How does a helical binder hold a surface that is greasy in one place, positively charged in the next, and lined with polar groups in between? That is the problem posed by the target, an mRNA interferase, one of a family of toxins that cut RNA. Everything said here about shape and binding is computed; nothing has been measured at the bench.

Target sequence: MVATGRGSMGKTISVVERGEVYLVRFDPVEGSEVGKTRPALIIQNDIANRTSPVTIVAAISSQFNPSHLYPTEVLIKAGEAGLTIDSVALFNQIRTLDKARLLSLLGKIEPQTMLEVERAIKISLGLLRRPAK

Starting binder sequence: DDDDSEAVRKIRKIGEKYLEKLRAAKEKAENGEMTEEDFEEARRAIVKGIFILQDIFESAPEEEREAAREVLDEREDRLISIFLDIQRIFNSQ

Backbone model:
């Protein structure tokens, strides 16, 4: 039986890379969890990204205070990673989710942005005793 | 109120604007006329549309948010569905 005869994009989203941004279906959710469909950043390591049916993401939001970014927020400028307006990756909204929730690859963040992401992850998870920068 | 809240009206109006954009893009894809640049434009449109609608929702007074969420969810589902159709068609070519 041909699994791809239903007009899939010519590739199934089964292989992802850390730093990629996808349009992601978060619903259903509970309470203060980020829901709906929105961009999200892949933060899981690439070994697991190749070998697991799940990945780990941080939700991306266009709602933020540009004068007062929290240490767990990372700015992603309009034009980066397929985003059309200035946005923030939210490291208080980290989720493990099934790759079936990934709807479309939007782009990939720049290496410099990934350095800031890594710092924000460590802060959010209580792993940073003395920040590198 | 005999009119919907301001948030609901804005979400419906903006949602319809982006639905029309994506329907036009879908027709181009169905006719085999969509270039990579056209597809990129459709992708930018779905991302921008989703963010604008969510911004309207987040800016709404709290008492309007339950009704606004319902409309937001419905409009986003339709936009996403059309975009995924466009993506499927474009990548099958």
């Amino acid at each position: 039986m041909v699994a791809t005869g239903r007009g899939s994009m010519g590739k199934t989203i089964s292989v992802v890379e850390r730093g990629e941004v996808y349009l992601v279906r978060f619903d259903p959710v509970e309470g203060s969890e980020v829901g709906k469909t929105r961009p999200a950043l892949i933060i899981q390591n690439d070994i697991a990204n190749r070998t697991s049916p799940v990945t780990i993401v941080a939700a991306i939001s266009s709602q933020f205070n540009p004068s007062h970014l929290y240490p767990t927020e990372v700015l992603i400028k309009a034009g980066e990673a397929g985003l059309t307006i200035d946005s923030v990756a939210l490291f208080n909204q980290i989720r493990t989710l099934d790759k079936a929730r990934l709807l479309s690859l939007l782009g990939k963040i720049e290496p410099q942005t990934m350095l800031e992401v890594e710092r924000a992850i460590k802060i959010s998870l209580g792993l940073l005793r003395r920040p590198a920068k | 109120d005999d009119d919907d809240s301001e948030a609901v009206r804005k979400i419906r109006k903006i949602g319809e604007k982006y639905l029309e954009k994506l329907r036009a893009a879908k027709e181009k894809a169905e006719n085999g006329e969509m270039t990579e640049e056209d597809f990129e434009e459709a992708r930018r449109a779905i991302v921008k549309g989703i963010f604008i609608l969510q911004d309207i929702f987040e800016s709404a007074p709290e008492e309007e948010r339950e009704a606004a969420r319902e409309v937001l969810d419905e409009r986003e589902d339709r936009l996403i569905s059309i975009f995924l159709d466009i993506q499927r068609i474009f990548n099958s070519q």

The starting binder, a small helical protein and our first baseline, lays helices 2 and 3 on the target. Its Phe51 packs on the target's Pro39, Ser61, Ser62 and Ile85, while its Leu84 packs on the target's Leu103. Nearby lie the target's positive Lys36 and Arg38. We change the binder, and each time we ask what follows.

## Position 54, glutamine to arginine

Problem: I would like to ask, if you don't mind, whether mutating glutamine 54 to arginine is bad news for the binding of the binder.

Solution: Yes, bad news: the mutant is predicted to bind less well than the baseline. On helix 2, Gln54 packs on the target's Lys36 and hydrogen-bonds to Arg38 and to the backbone of Thr37. Arg54 instead sits close to Arg38, the pose shifts, and the binder's Leu72 leaves Lys36. Probably the two positive charges repel.

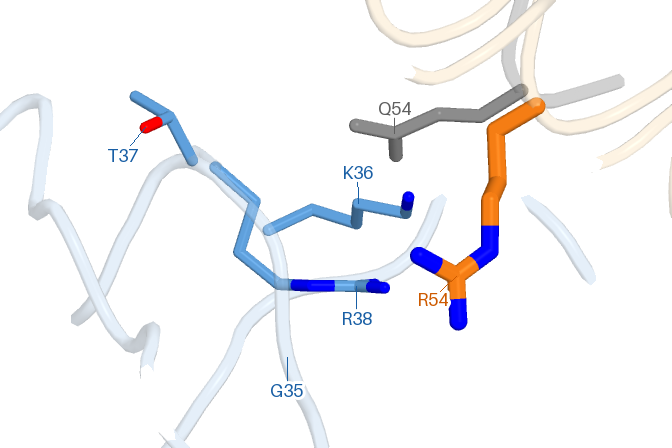
Glutamine 54 (gray) to arginine (orange), with the target's Lys36, Thr37 and Arg38 among the residues in blue. The close-ups each come from a single predicted structure, whose polar contacts are dashed; the text follows the consensus of the predictions, so the two can differ.

## Position 87, glutamine to glutamate

Problem: Tighter or looser binding after glutamine 87 to glutamate?

Solution: Neither, really; the prediction is about level with the baseline, which stays. On helix 3, Gln87 hydrogen-bonds to the target's Ser104 and to the backbone of Leu103. Glu87 keeps only the Ser104 bond. The contacts alone do not explain why that loss costs nothing here.

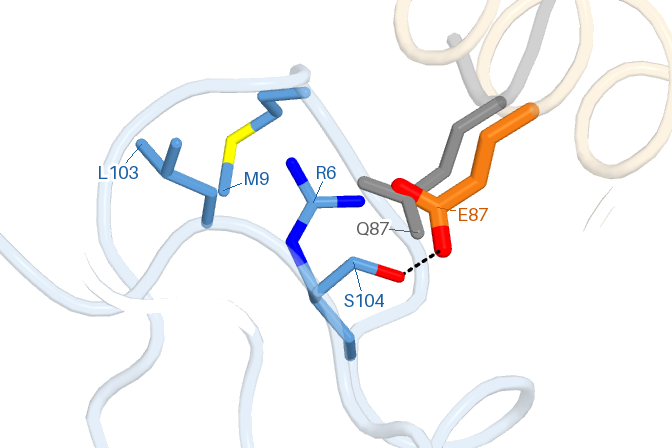
Glutamine 87 to glutamate, beside the target's Leu103 and Ser104.

## Positions 51 and 54, a pair

Problem: Is the variant with phenylalanine 51 to tyrosine and glutamine 54 to glutamate a stronger binder than the baseline?

Solution: No, it is predicted to be far weaker. Phe51 gives up its packing on the target's Pro39, Ser61, Ser62 and Ile85, and Gln54 its bonds to Arg38 and the Thr37 backbone. The model settles on no trustworthy placement for the mutant, so its new contacts cannot be read. Tyrosine's added hydroxyl may suit this largely greasy spot poorly, but the pair hides which mutation does the harm.

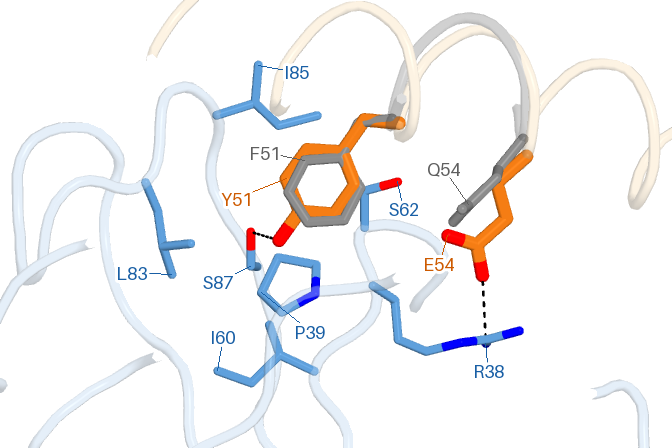
Phenylalanine 51 to tyrosine and glutamine 54 to glutamate, near the target's Arg38, Pro39, Ser62 and Ile85.

## Position 83, phenylalanine to glutamine

Problem: I wonder, if I may, whether phenylalanine 83 to glutamine is bad news for binding.

Solution: Yes, very bad news, by prediction. In the baseline, Phe83 on helix 3 only grazes the target's Ser104, and the mutant's placement is too uncertain to read. So slight a contact does not account for so large a fall. Perhaps the loss of a greasy aromatic ring matters more than the contact suggests.

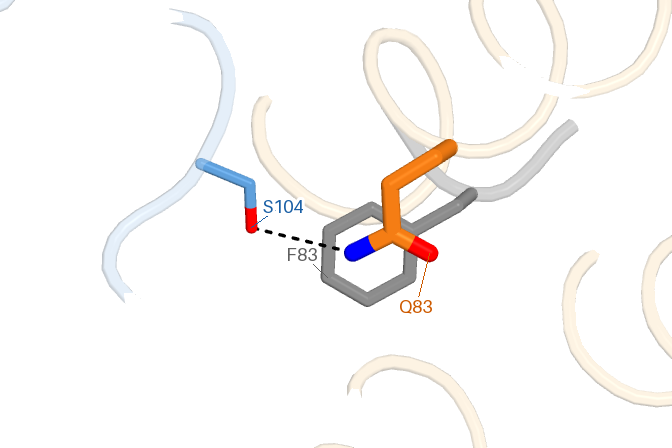
Phenylalanine 83 to glutamine, beside the target's Ser104.

## Position 84, leucine to isoleucine

Problem: Tighter or looser after leucine 84 to isoleucine?

Solution: Looser, the model predicts. Yet Leu84, on helix 3, packs on the target's Leu103, and Ile84 does the same. The listed contacts do not explain the loss; the two side chains are equally greasy but differ in shape, which may be enough.

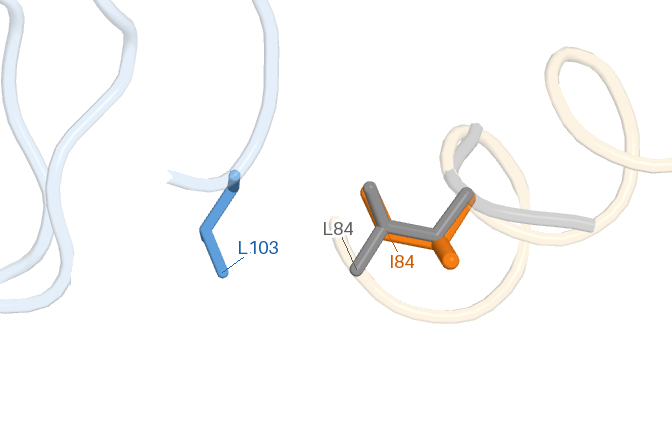
Leucine 84 to isoleucine, against the target's Leu103.

## Position 47, valine to tyrosine

Problem: Is the valine 47 to tyrosine variant a stronger binder than the baseline?

Solution: No, it is expected to be far weaker. Val47, on helix 2, packs on the target's Leu106. With Tyr47 the model finds no dependable arrangement. A likely reason is bulk: tyrosine is much larger than valine, and the space may not admit it.

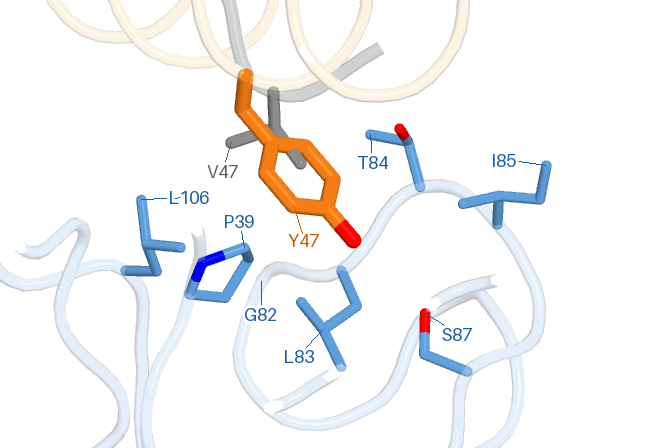
Valine 47 to tyrosine, near the target's Leu106, Thr84 and Ile85.

## Position 87, glutamine to serine

Problem: Might I ask whether glutamine 87 to serine is bad news for the binder?

Solution: Yes, and the predicted loss is large. Gln87's two hydrogen bonds, to the target's Ser104 and the Leu103 backbone, can no longer be seen, because the mutant has no reliable pose. Serine is polar too, but much shorter, so it probably cannot reach as glutamine does.

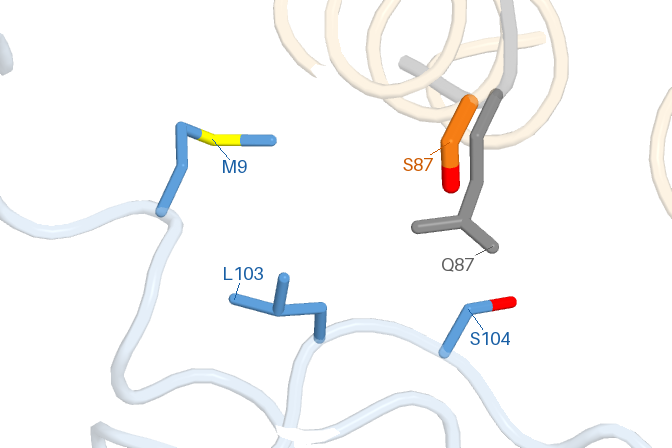
Glutamine 87 to serine, with the target's Met9, Leu103 and Ser104.

## Positions 48 and 80, a pair

Problem: Tighter or looser after lysine 48 to alanine together with isoleucine 80 to valine?

Solution: Neither; the prediction is about equal to the baseline, which stands. On helix 2, Lys48 only brushes the target's Thr84, whereas Ala48 packs on it. On helix 3, Ile80 and Val80 both pack on the target's Thr37. Valine is a little smaller but just as nonpolar, which may be why the contact survives.

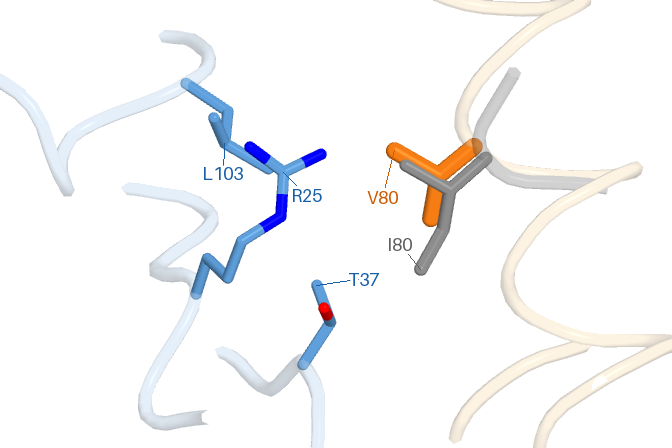
Isoleucine 80 to valine, near the target's Thr37.

## Positions 46 and 76, a pair

Problem: Is the variant with isoleucine 46 to valine and glutamate 76 to aspartate a stronger binder than the baseline?

Solution: Yes, predicted stronger, and both mutations carry forward in the new baseline. Residue 46, on helix 2, has no steady contact with the target before or after. On helix 3, Glu76 merely skims the target's Lys36 and Thr37, while Asp76 packs on Lys36 and forms a salt bridge with Arg38. Elsewhere, Ile50 and Phe51 now pack on Arg38 and Phe83 on Leu23, though Gln54 loses the Thr37 backbone. Opposite charges meeting at position 76 plausibly help, but the pair is never split.

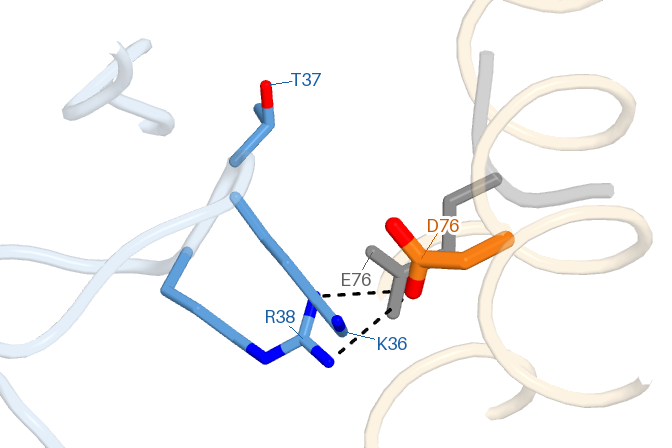
Glutamate 76 to aspartate, beside the target's Lys36 and Arg38.

## Position 54 again, glutamine to arginine

Problem: On this new baseline, may I ask whether glutamine 54 to arginine is bad news?

Solution: Yes, and the predicted drop is large. Gln54's hydrogen bond to the target's Arg38 goes. Arg54 packs on Lys36 but lies close to both positive residues, so repulsion is again the likely cause. Ile50 and Phe51 also leave Arg38, and the binder's Asp73 loses its salt bridge with Lys36.

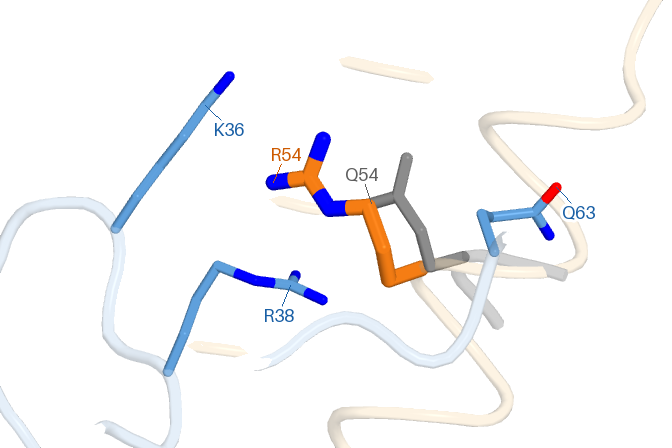
Glutamine 54 to arginine on the newer baseline, near the target's Lys36 and Arg38.

## Positions 51 and 84, a pair

Problem: Tighter or looser after phenylalanine 51 to histidine and leucine 84 to glutamate?

Solution: Much looser, by prediction. Phe51 packs on the target's Arg38, Pro39, Ser62 and Ile85, and Leu84 on Leu103; the mutant yields no pose we can trust. Both replacements are more polar than what they replace, which probably suits these greasy contacts badly. Their shares cannot be separated.

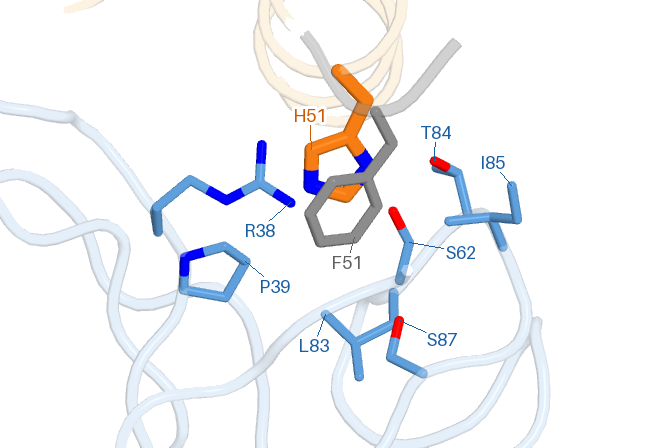
Phenylalanine 51 to histidine, near the target's Arg38, Pro39, Ser62 and Ile85.

## Position 50, isoleucine to glutamate

Problem: Is the isoleucine 50 to glutamate variant a stronger binder than the baseline?

Solution: No, it is predicted to be weaker. Ile50, on helix 2, packs on the target's Arg38; Glu50 only touches the edge of Thr37. The pose shifts. Glu58 gains a salt bridge with Arg38, Phe51 reaches Ile60 and Asp55 packs on Gln63, but Phe51 leaves Arg38 and Asp73 loses its salt bridge with Lys36. The gains, it seems, do not repay the losses.

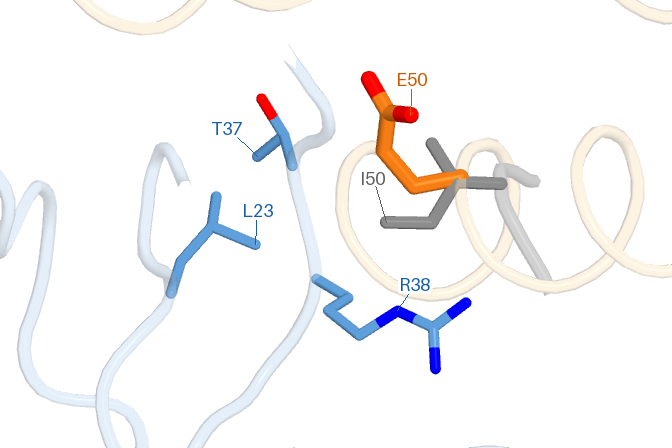
Isoleucine 50 to glutamate, with the target's Leu23, Thr37 and Arg38.

## Position 87 again, glutamine to glutamate

Problem: Would it be bad news, may I ask, to change glutamine 87 to glutamate on this baseline?

Solution: Yes, this time the prediction is weaker binding. As before, Glu87 keeps the target's Ser104 and loses the Leu103 backbone. Now Arg43 also loses its hydrogen bond to the Leu105 backbone, and Phe51 trades Arg38 for Leu83. Losing two backbone bonds rather than one may explain the difference.

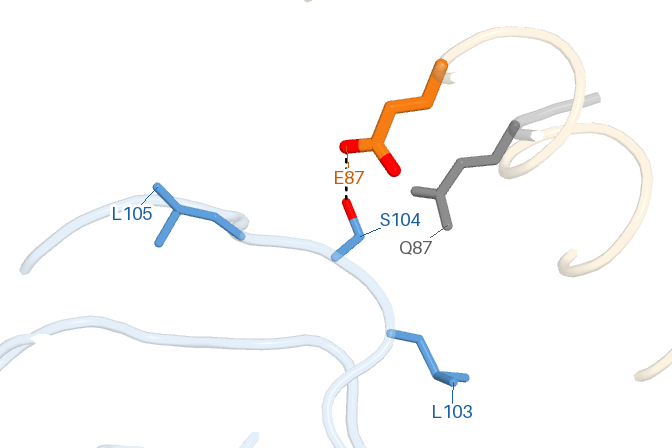
Glutamine 87 to glutamate on the newer baseline, near the target's Leu103, Ser104 and Leu105.

## Positions 44 and 83, a pair

Problem: Tighter or looser after arginine 44 to glutamine and phenylalanine 83 to leucine?

Solution: Looser, the model expects. On helix 2, Gln44 still packs on the target's Thr84, as Arg44 does. Phe83 packs on Leu23 and Ser104, but Leu83 only skims Leu23. The pose shifts, and Ile50, Phe51 and Gln54 all lose Arg38. Leucine's smaller, non-aromatic side chain may cover less, though the pair leaves the blame unassigned.

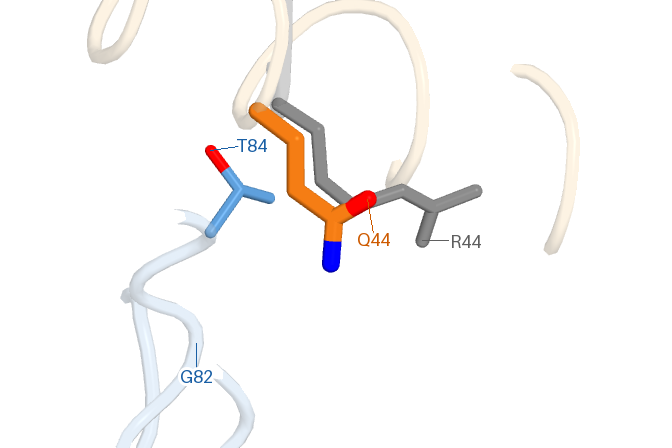
Arginine 44 to glutamine, beside the target's Thr84.

## Position 73, aspartate to asparagine

Problem: Is the aspartate 73 to asparagine variant a stronger binder than the baseline?

Solution: No, weaker, by prediction. Asp73, on helix 3, forms a salt bridge with the target's Lys36; Asn73 hydrogen-bonds to the Gly35 backbone instead. The pose shifts: Phe57 and Leu72 gain Val34, while Ile50, Phe51 and Gln54 lose Arg38. Asparagine carries no charge to pair with lysine, which is probably part of the cost.

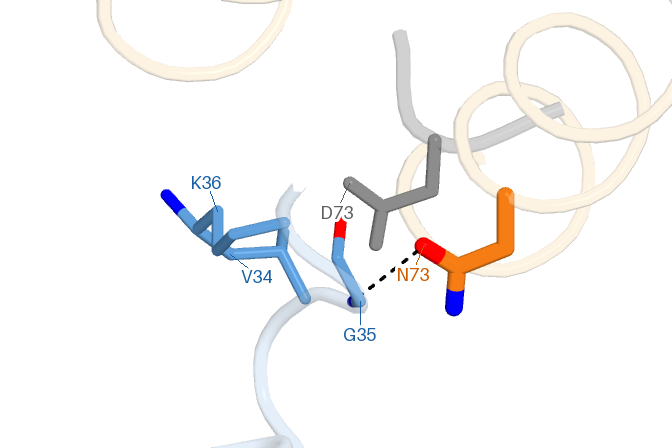
Aspartate 73 to asparagine, near the target's Val34, Gly35 and Lys36.

## Position 43, arginine to lysine

Problem: I would ask, if you will allow it, whether arginine 43 to lysine is bad news.

Solution: No, good news: binding is predicted to be stronger, and the mutation joins the baseline. Lys43, on helix 2, keeps both of Arg43's contacts, the hydrogen bond to the target's Leu105 backbone and the packing on Leu106. Phe51 gains Ile60 and loses Arg38. The positive charge is kept, which fits the unchanged contacts, but they do not explain the gain.

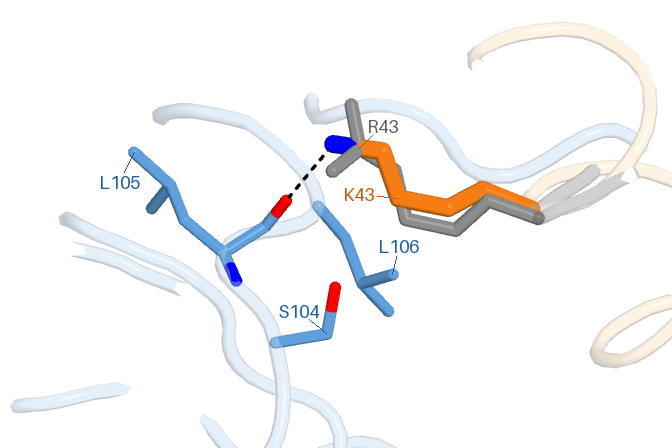
Arginine 43 to lysine, with the target's Ser104, Leu105 and Leu106.

## What the target wants

This last mutant is the best overall, and is predicted to bind far better than the start. It carries valine 46, aspartate 76 and lysine 43.

Final binder sequence: DDDDSEAVRKIRKIGEKYLEKLRAAKEKAENGEMTEEDFEEAKRAVVKGIFILQDIFESAPEEEREAAREVLDERDDRLISIFLDIQRIFNSQ

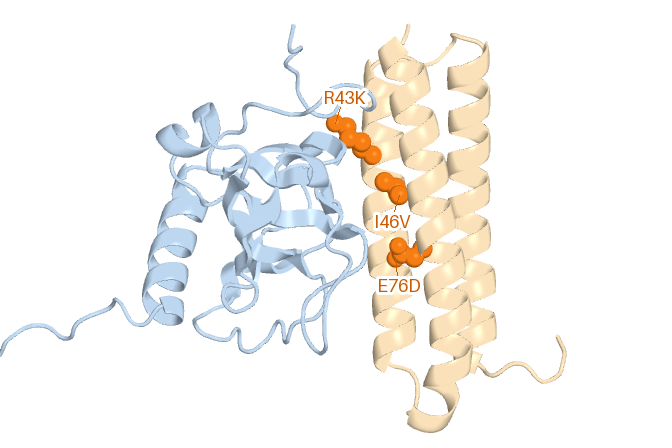
The whole final complex, target pale blue and binder pale orange, with the side chains changed from the start as orange spheres.

What, then, do the predictions favor? Along helix 2, they favor greasy side chains facing the target: phenylalanine at 51, isoleucine at 50, and a compact valine at 47, where tyrosine fares far worse. Both replacements at 51 fail, though each comes with a partner. On helix 3, they favor phenylalanine at 83 and leucine at 84, where even isoleucine costs something.

Around the target's Lys36 and Arg38, they favor aspartate at 73 and, less certainly because it arrives in a pair, at 76. Position 54 is best left as neutral glutamine: arginine loses both times, and glutamate fails in a pair. Position 87 wants glutamine's length and its two hydrogen bonds; serine is much worse, and glutamate is level at first, then worse. Position 43 does well with lysine, while 48 and 80 tolerate small nonpolar residues when changed together. Avoid, above all, new positive charge beside Lys36 and Arg38, and polar replacements in the greasy contacts.